# Substitutions in a nanobody against MntR

The target is the bacterial transcriptional regulator MntR.

Target sequence: MEEKLSKSLEDYLEAILIIKKQKGEVRVKDLMSFFNYKVSSVNQAIKQLKAKELVEHESYGNIKLTEKGKNLAKQVYKKHTLLVEFLSSILQIEQNIAERDACSFEHFIHEETYRKFKKMVKFFNKNTECLKLLQKIIGEEK

Starting nanobody, numbered sequentially along the chain: EVQLVESGGGVVQPGGSLRLSCVASRIISVLYDVAWYRQTPGNQRDWLATIIGGYNKQYADSVKGRFTVSRDNAKNTVYLQMNSLRPEDTALYYCRDLVKDYWGQGTLVTVSS

Co-folded model of the target and the binder:
Amino acid sequence: MEEKLSKSLEDYLEAILIIKKQKGEVRVKDLMSFFNYKVSSVNQAIKQLKAKELVEHESYGNIKLTEKGKNLAKQVYKKHTLLVEFLSSILQIEQNIAERDACSFEHFIHEETYRKFKKMVKFFNKNTECLKLLQKIIGEEK
Amino acid sequence: EVQLVESGGGVVQPGGSLRLSCVASRIISVLYDVAWYRQTPGNQRDWLATIIGGYNKQYADSVKGRFTVSRDNAKNTVYLQMNSLRPEDTALYYCRDLVKDYWGQGTLVTVSS
């Protein structure tokens, strides 16, 4: 069964994962600060994620990813970070541009495309001489 | 193994300022999502500030208004600017790459007269 989530809800899942990493727990106020959104917007998104069984939300408090929610959040986060790594570290695109382009791509690429990018990044990480040659060629100007 | 390297720690008087730097030990590492923590002996690391990409900045209440996180994309470096330092800010300061979960060895900040 394919889970179709809006970009906004995927952004919430990713944010929950990140905040959990940094603080050990996730509260509505943390998401408000993360996005600079009002409590009503955050509560509405959490209700939608809860209805999809992607989060659990205890009264007034902690937001927790379900196993399903955690898996989807990790997929979104891994796509984002892989694309940033490819664009910035492999192609040597300026960090701000690489970040913006990664954010533009991550919600629309298919899993097969993602898997091929992952293999390519892994190849260059293991084969530094090939990476240097690629970067020399890409960096050449006429 | 990729390690983060903090620098800029030292001894400073109360009310003084320091700027800490965080850089990866290897060229390939991208400092994208970075968090700062501090630790005193016998305690767990306390979260202080996080920068997500170049835009999203979050601060713990204890340092909001005094500490600022920023990044220099050209140098692939993340900074923690610490102003109005107090003796209770004395700690070992760590940066953490949230993407790959790398930590630095820490840089010591001592605030004393």

All structures and binding outcomes here are predicted from models of the complex, and none is measured.

## Round 1: Val30→Met and Tyr55→Phe

With Val30→Met in CDR1 and Tyr55→Phe in CDR2, the binder is predicted to engage MntR more strongly than the starting design, our first reference. Val30 only grazes the target's Glu85 and Ser89, whereas the longer methionine reaches the target's Val84, a suitable nonpolar partner. Position 55 stays at the fringe, near the target's Glu99. The methionine contact may help, but the two effects cannot be separated. Both substitutions enter the reference.

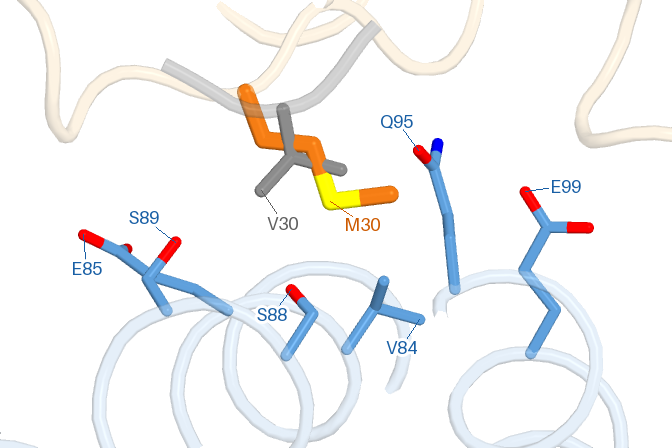
Val30→Met near target Val84, Glu85 and Ser89, with the old side chain gray, the new one orange and target residues blue. In every panel, a dashed line is a polar contact in that particular model; only those that persist from model to model count as bonds in the text.

## Round 2: Gly54→Tyr

Gly54→Tyr in CDR2 is expected to leave the binder far better able to bind. Glycine offers only a backbone hydrogen bond to the target's Glu99. Tyrosine keeps it, lays its ring against the target's helical residues Val84, Ser88, Gln95 and Glu99, and hydrogen-bonds to Ser88. Covering this surface probably explains the gain.

Elsewhere, binder Ser29 gains hydrogen bonds to target Glu85 and Asn125, and binder Phe55 meets target Gln95. The binder's Met30 and Tyr32 lose their packing with target Val84 and Glu99, respectively. Tyr54 is carried forward.

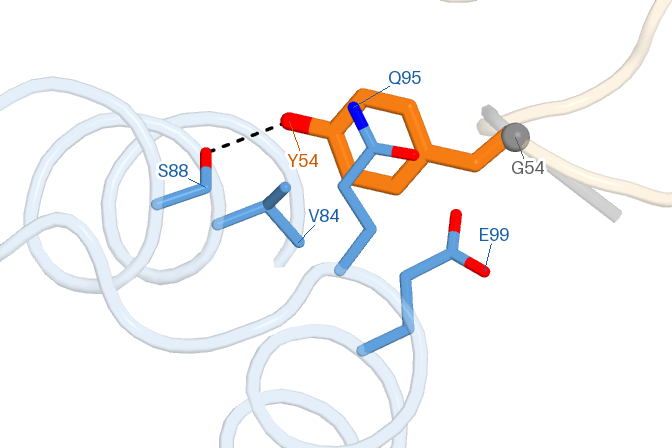
Gly54→Tyr among target Val84, Ser88, Gln95 and Glu99, with the old binder overlaid on the new pose.

## Round 3: Ser29→Thr and Met30→Asn

The predicted outcome of Ser29→Thr with Met30→Asn, both in CDR1, is a complex about as stable as the reference. Threonine loses serine's hydrogen bonds to target Glu85 and Asn125. Asparagine trades methionine's contact with Glu85 for a hydrogen bond to target Ser89, and binder Asn73 picks up target Gln95. Gains and losses may offset each other. The reference is unchanged.

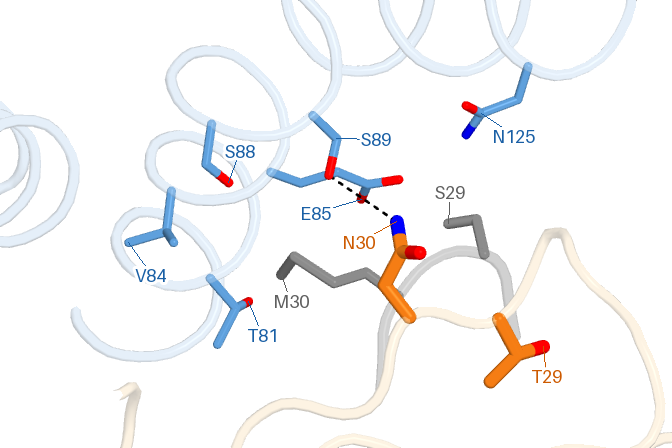
Ser29→Thr and Met30→Asn near target Glu85, Ser89 and Asn125.

## Round 4: Thr50→Leu and Ile52→Thr

Placed in the reference's CDR2, Thr50→Leu and Ile52→Thr shift predicted binding very unfavorably. Leucine still touches the target's Gln22 but lacks the hydroxyl to hydrogen-bond with it. Isoleucine at 52 lies against the target's hydrophobic Ile18 and Phe34, while the smaller, polar threonine retains only Phe34. Binder Tyr54 also lets go of target Val84 and Ser88. Each substitution plausibly mismatches its partner's polarity, and neither is kept.

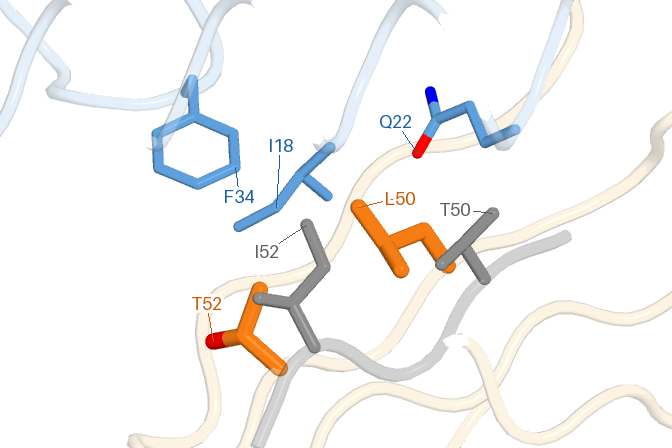
Thr50→Leu and Ile52→Thr beside target Ile18, Gln22 and Phe34.

## Round 5: Tyr54→Lys

The Tyr54→Lys variant is predicted to engage the target far less strongly than the reference. Lysine forms a salt bridge with target Glu94 but gives up all of tyrosine's contacts, and the binder's Phe55 and Leu98 lose packing too. An ion pair on a flexible side chain seems a poor replacement for a well-seated ring. Tyr54 stays.

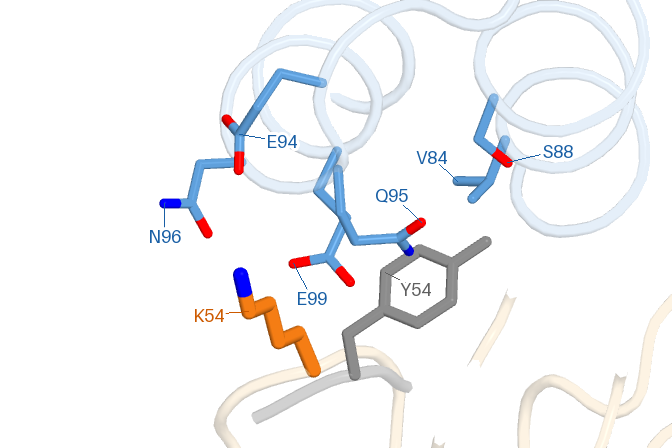
Tyr54→Lys near target Val84, Ser88, Glu94 and Glu99.

## Round 6: Ile52→Val and Asp101→Glu

Ile52→Val in CDR2 and Asp101→Glu in CDR3 are expected to leave the binder better able to bind. Valine is smaller than isoleucine but still nonpolar, and keeps hold of target Ile18 and Phe34. Aspartate hardly reaches the target's Lys21, whereas glutamate, one carbon longer, lies along it and forms a salt bridge. Binder Met30 also regains target Val84. The salt bridge is a plausible cause, though it is not tested alone. Both substitutions join the reference.

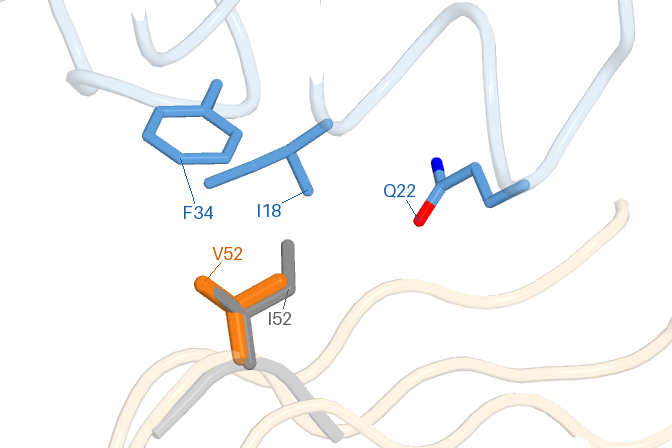
Ile52→Val beside target Ile18, Gln22 and Phe34.

## Round 7: Leu98→Ala

Leu98→Ala in CDR3 is predicted to destabilize the complex greatly. In the reference, leucine rests against target Lys21 and Gln22 while its backbone hydrogen-bonds to Lys21. The variant cannot be placed reliably on the target, so its contacts are unknown. A methyl group may be too small to support this part of the interface. Leu98 is retained.

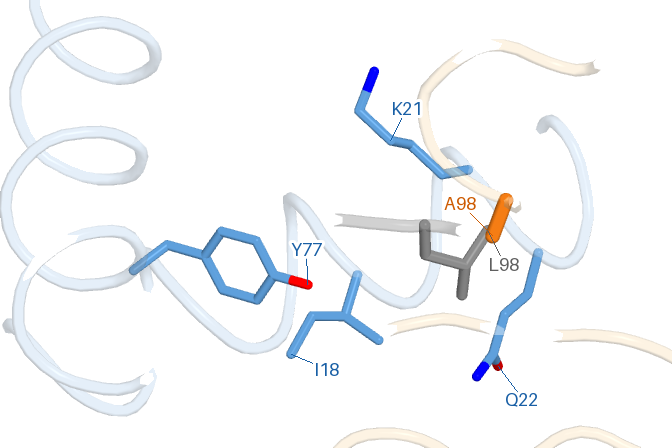
Leu98→Ala near target Ile18, Lys21, Gln22 and Tyr77.

## Round 8: Met30→Ile and Tyr54→Pro

Introducing Met30→Ile and Tyr54→Pro moves predicted binding sharply in the unfavorable direction. Isoleucine preserves methionine's contacts with target Val84 and Glu85. Proline touches only target Glu99 and, lacking a backbone NH, cannot donate a hydrogen bond to it. Binder Ser29 also loses its hydrogen bonds, although binder Ile28 gains contacts with target Ser89 and Asn125. The contacts point toward proline as the likelier cause, and the pair is dropped.

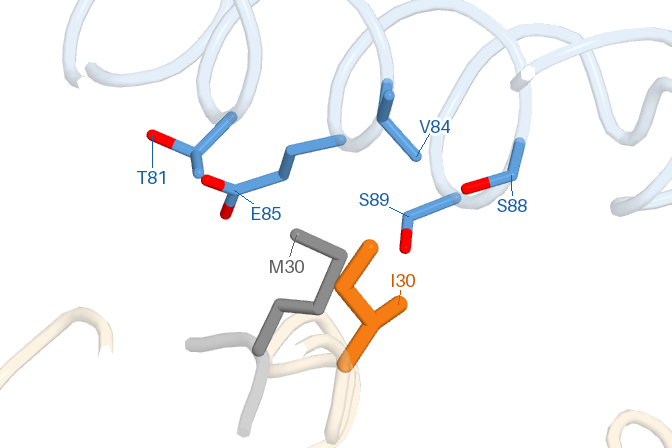
Met30→Ile beside target Thr81, Val84 and Glu85.

## Round 9: Gly53→Ala

With Gly53→Ala in CDR2, the binder is predicted to engage MntR much less strongly than the reference. Glycine just brushes target Glu99. Alanine presses against it, and the binder's pose shifts: Met30 leaves target Val84 and Glu85, and Tyr32 loses its hydrogen bond to target His80. The loop may have no room for a side chain here, or may need a backbone shape that suits glycine. Gly53 stays.

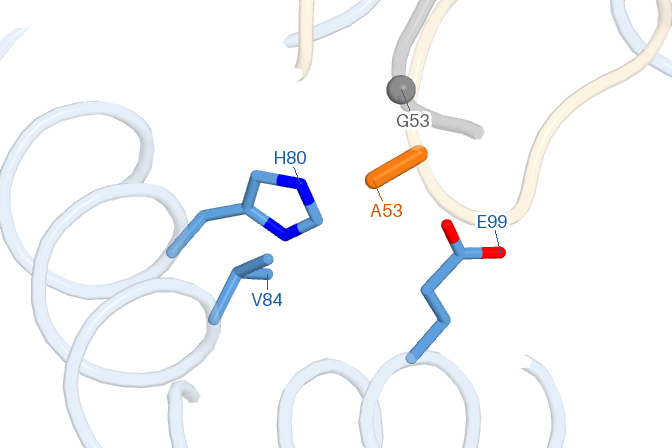
Gly53→Ala near target His80, Val84 and Glu99.

## Round 10: Leu98→Tyr and Val99→Leu

Leu98→Tyr and Val99→Leu in CDR3 are expected to leave the binder far less able to bind. The original leucine sits against target Lys21 and Gln22, and the valine against target Thr81. With both enlarged, modeling finds no dependable arrangement of the complex. Crowding is possible, but there are no contacts to confirm it. Neither substitution is adopted.

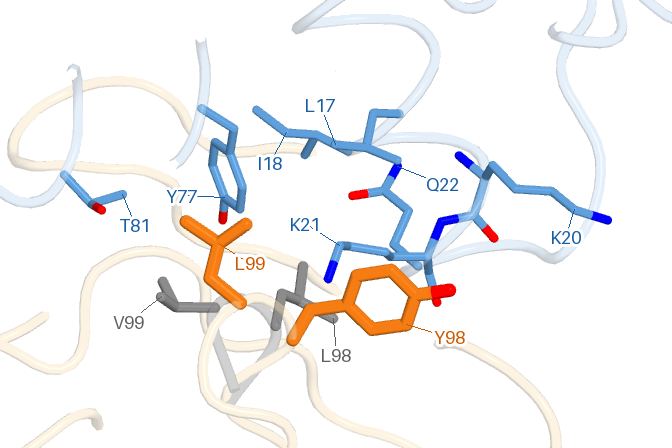
Leu98→Tyr and Val99→Leu near target Lys21, Gln22, Tyr77 and Thr81, with the variant overlaid on the earlier pose.

## Round 11: Tyr54→Arg and Val99→Ile

The computed effect of Tyr54→Arg with Val99→Ile is a less stable complex. Arginine abandons tyrosine's site for salt bridges with target Asp11, Glu14 and Glu106, which also brings it near the like charge of target Lys7. Binder Phe55 relocates toward target Glu14, Ile18 and Phe34. Isoleucine at 99 keeps target Thr81 and adds Tyr77. As with lysine, new ion pairs apparently fail to make up for the ring, though isoleucine's share is unknown. The reference stands.

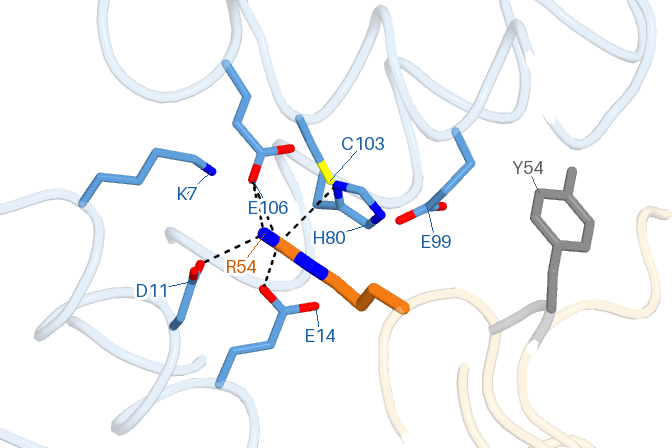
Tyr54→Arg near target Lys7, Asp11, Glu14 and Glu106, with the old binder overlaid on the new pose.

## Round 12: Tyr32→Ile and Tyr54→Phe

Tyr32→Ile in CDR1 and Tyr54→Phe in CDR2 leave predicted binding about where it was. Phenylalanine keeps tyrosine's packing and backbone hydrogen bond, losing only the hydrogen bond to target Ser88. This suggests the ring matters more than its hydroxyl. Isoleucine at 32 still touches target Thr81 and Val84 but gives up the hydrogen bonds and packing with His80 and Glu99. Binder Ser29 loses its hydrogen bonds as well. The contacts do not explain why so much can be spared. The reference keeps both tyrosines.

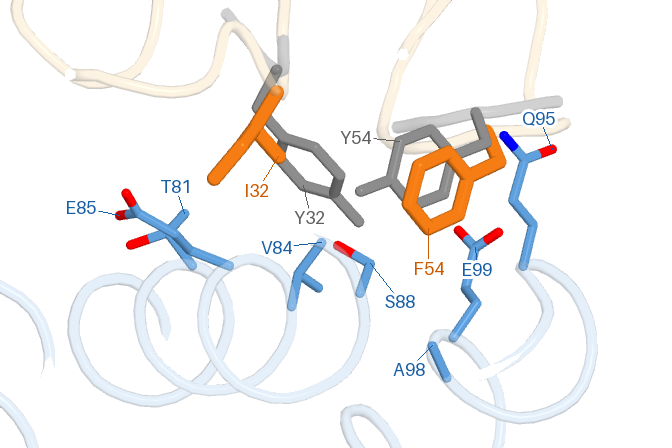
Tyr32→Ile and Tyr54→Phe among target Thr81, Val84, Ser88, Gln95 and Glu99.

## Round 13: Asp33→Asn and Tyr54→Pro

The variant carrying Asp33→Asn and Tyr54→Pro is predicted to engage the target far less strongly than the reference. Asp33, in CDR1, touches and hydrogen-bonds to target Tyr77, and asparagine removes its charge. Proline again takes away the aromatic ring at 54. No trustworthy model of the complex emerges. Since the other proline-54 variant also fares badly, this round says little about asparagine itself. Both are discarded.

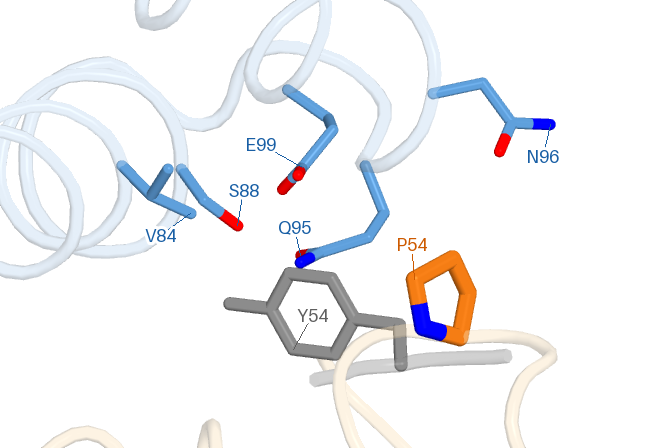
Tyr54→Pro near target Val84, Ser88, Gln95 and Glu99.

## Round 14: Ser29→Asn and Gly53→Arg

Ser29→Asn and Gly53→Arg are expected to leave the binder much less able to bind. Asparagine loses serine's hydrogen bonds to target Glu85 and Asn125. Arginine forms salt bridges with target Glu14 and Glu99, but the neighboring binder Tyr54 loses its packing with Ser88 and its hold on Glu99. Round 3 tolerates the loss of Ser29's bonds, so disruption by arginine is the likelier explanation. Neither is carried forward.

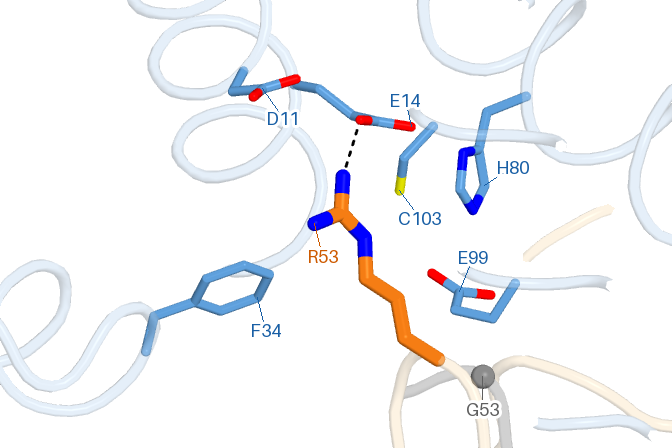
Gly53→Arg near target Asp11, Glu14 and Glu99.

## Round 15: Gly53→Pro

Gly53→Pro is predicted to destabilize the complex severely. Like alanine, proline presses on target Glu99 and shifts the pose. Binder Tyr54 now meets target Arg100 and Cys103, while binder Ser29 loses its hydrogen bonds and binder Tyr32 leaves target Thr81. The result again suggests that this loop needs glycine's small size or flexibility. The reference is unchanged.

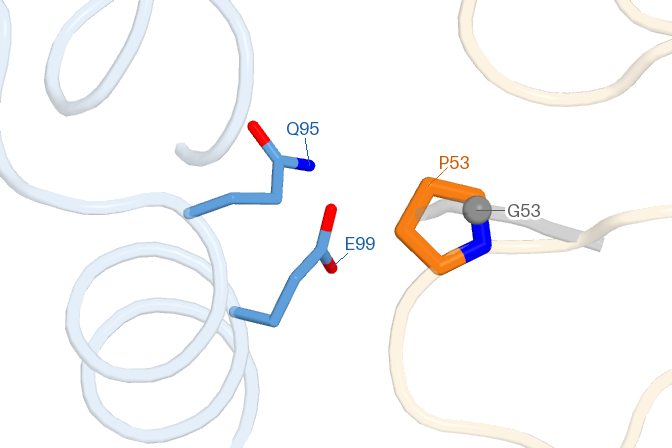
Gly53→Pro beside target Gln95 and Glu99.

## The final design

The best design overall is the reference from round 6, carrying Val30→Met, Ile52→Val, Gly54→Tyr, Tyr55→Phe and Asp101→Glu. It is predicted to bind far better than the starting nanobody, and its interface is modeled with confidence.

Final sequence: EVQLVESGGGVVQPGGSLRLSCVASRIISMLYDVAWYRQTPGNQRDWLATIVGYFNKQYADSVKGRFTVSRDNAKNTVYLQMNSLRPEDTALYYCRDLVKEYWGQGTLVTVSS

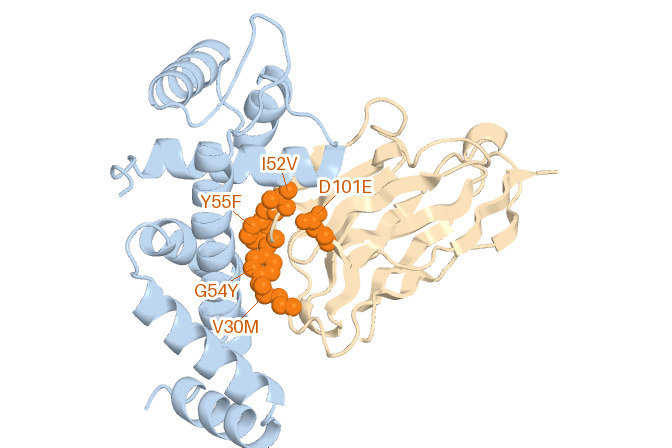
The final complex, with the target pale blue, the binder pale orange and side chains that differ from the start as orange spheres.

## What MntR wants from a binder

The predictions favor an aromatic ring at binder position 54, lying against target Val84, Ser88, Gln95 and Glu99, with glycine just before it. Tyrosine gives the clearest gain, and phenylalanine appears tolerated.

On the target's other helical patch, they favor a nonpolar residue at binder position 52 for Ile18 and Phe34, and threonine at 50 to hydrogen-bond with Gln22. Leucine at 98 and glutamate at 101 suit target Lys21. Of these preferences, only Leu98 is tested alone.

In CDR1, positions 29, 30 and 32 seem more forgiving. Binder Asp33 and Val99 hold target Tyr77 and Thr81, though their importance is unresolved. The binder's Tyr37, Trp47, Asn56, Gln58 and Arg96 also contact the target but are never varied.

The predictions argue against replacing Gly53, putting proline or a positive charge at 54, and shrinking Leu98 or enlarging it together with Val99. A new salt bridge appears useful when it adds to existing packing, and unhelpful when it displaces the ring at 54.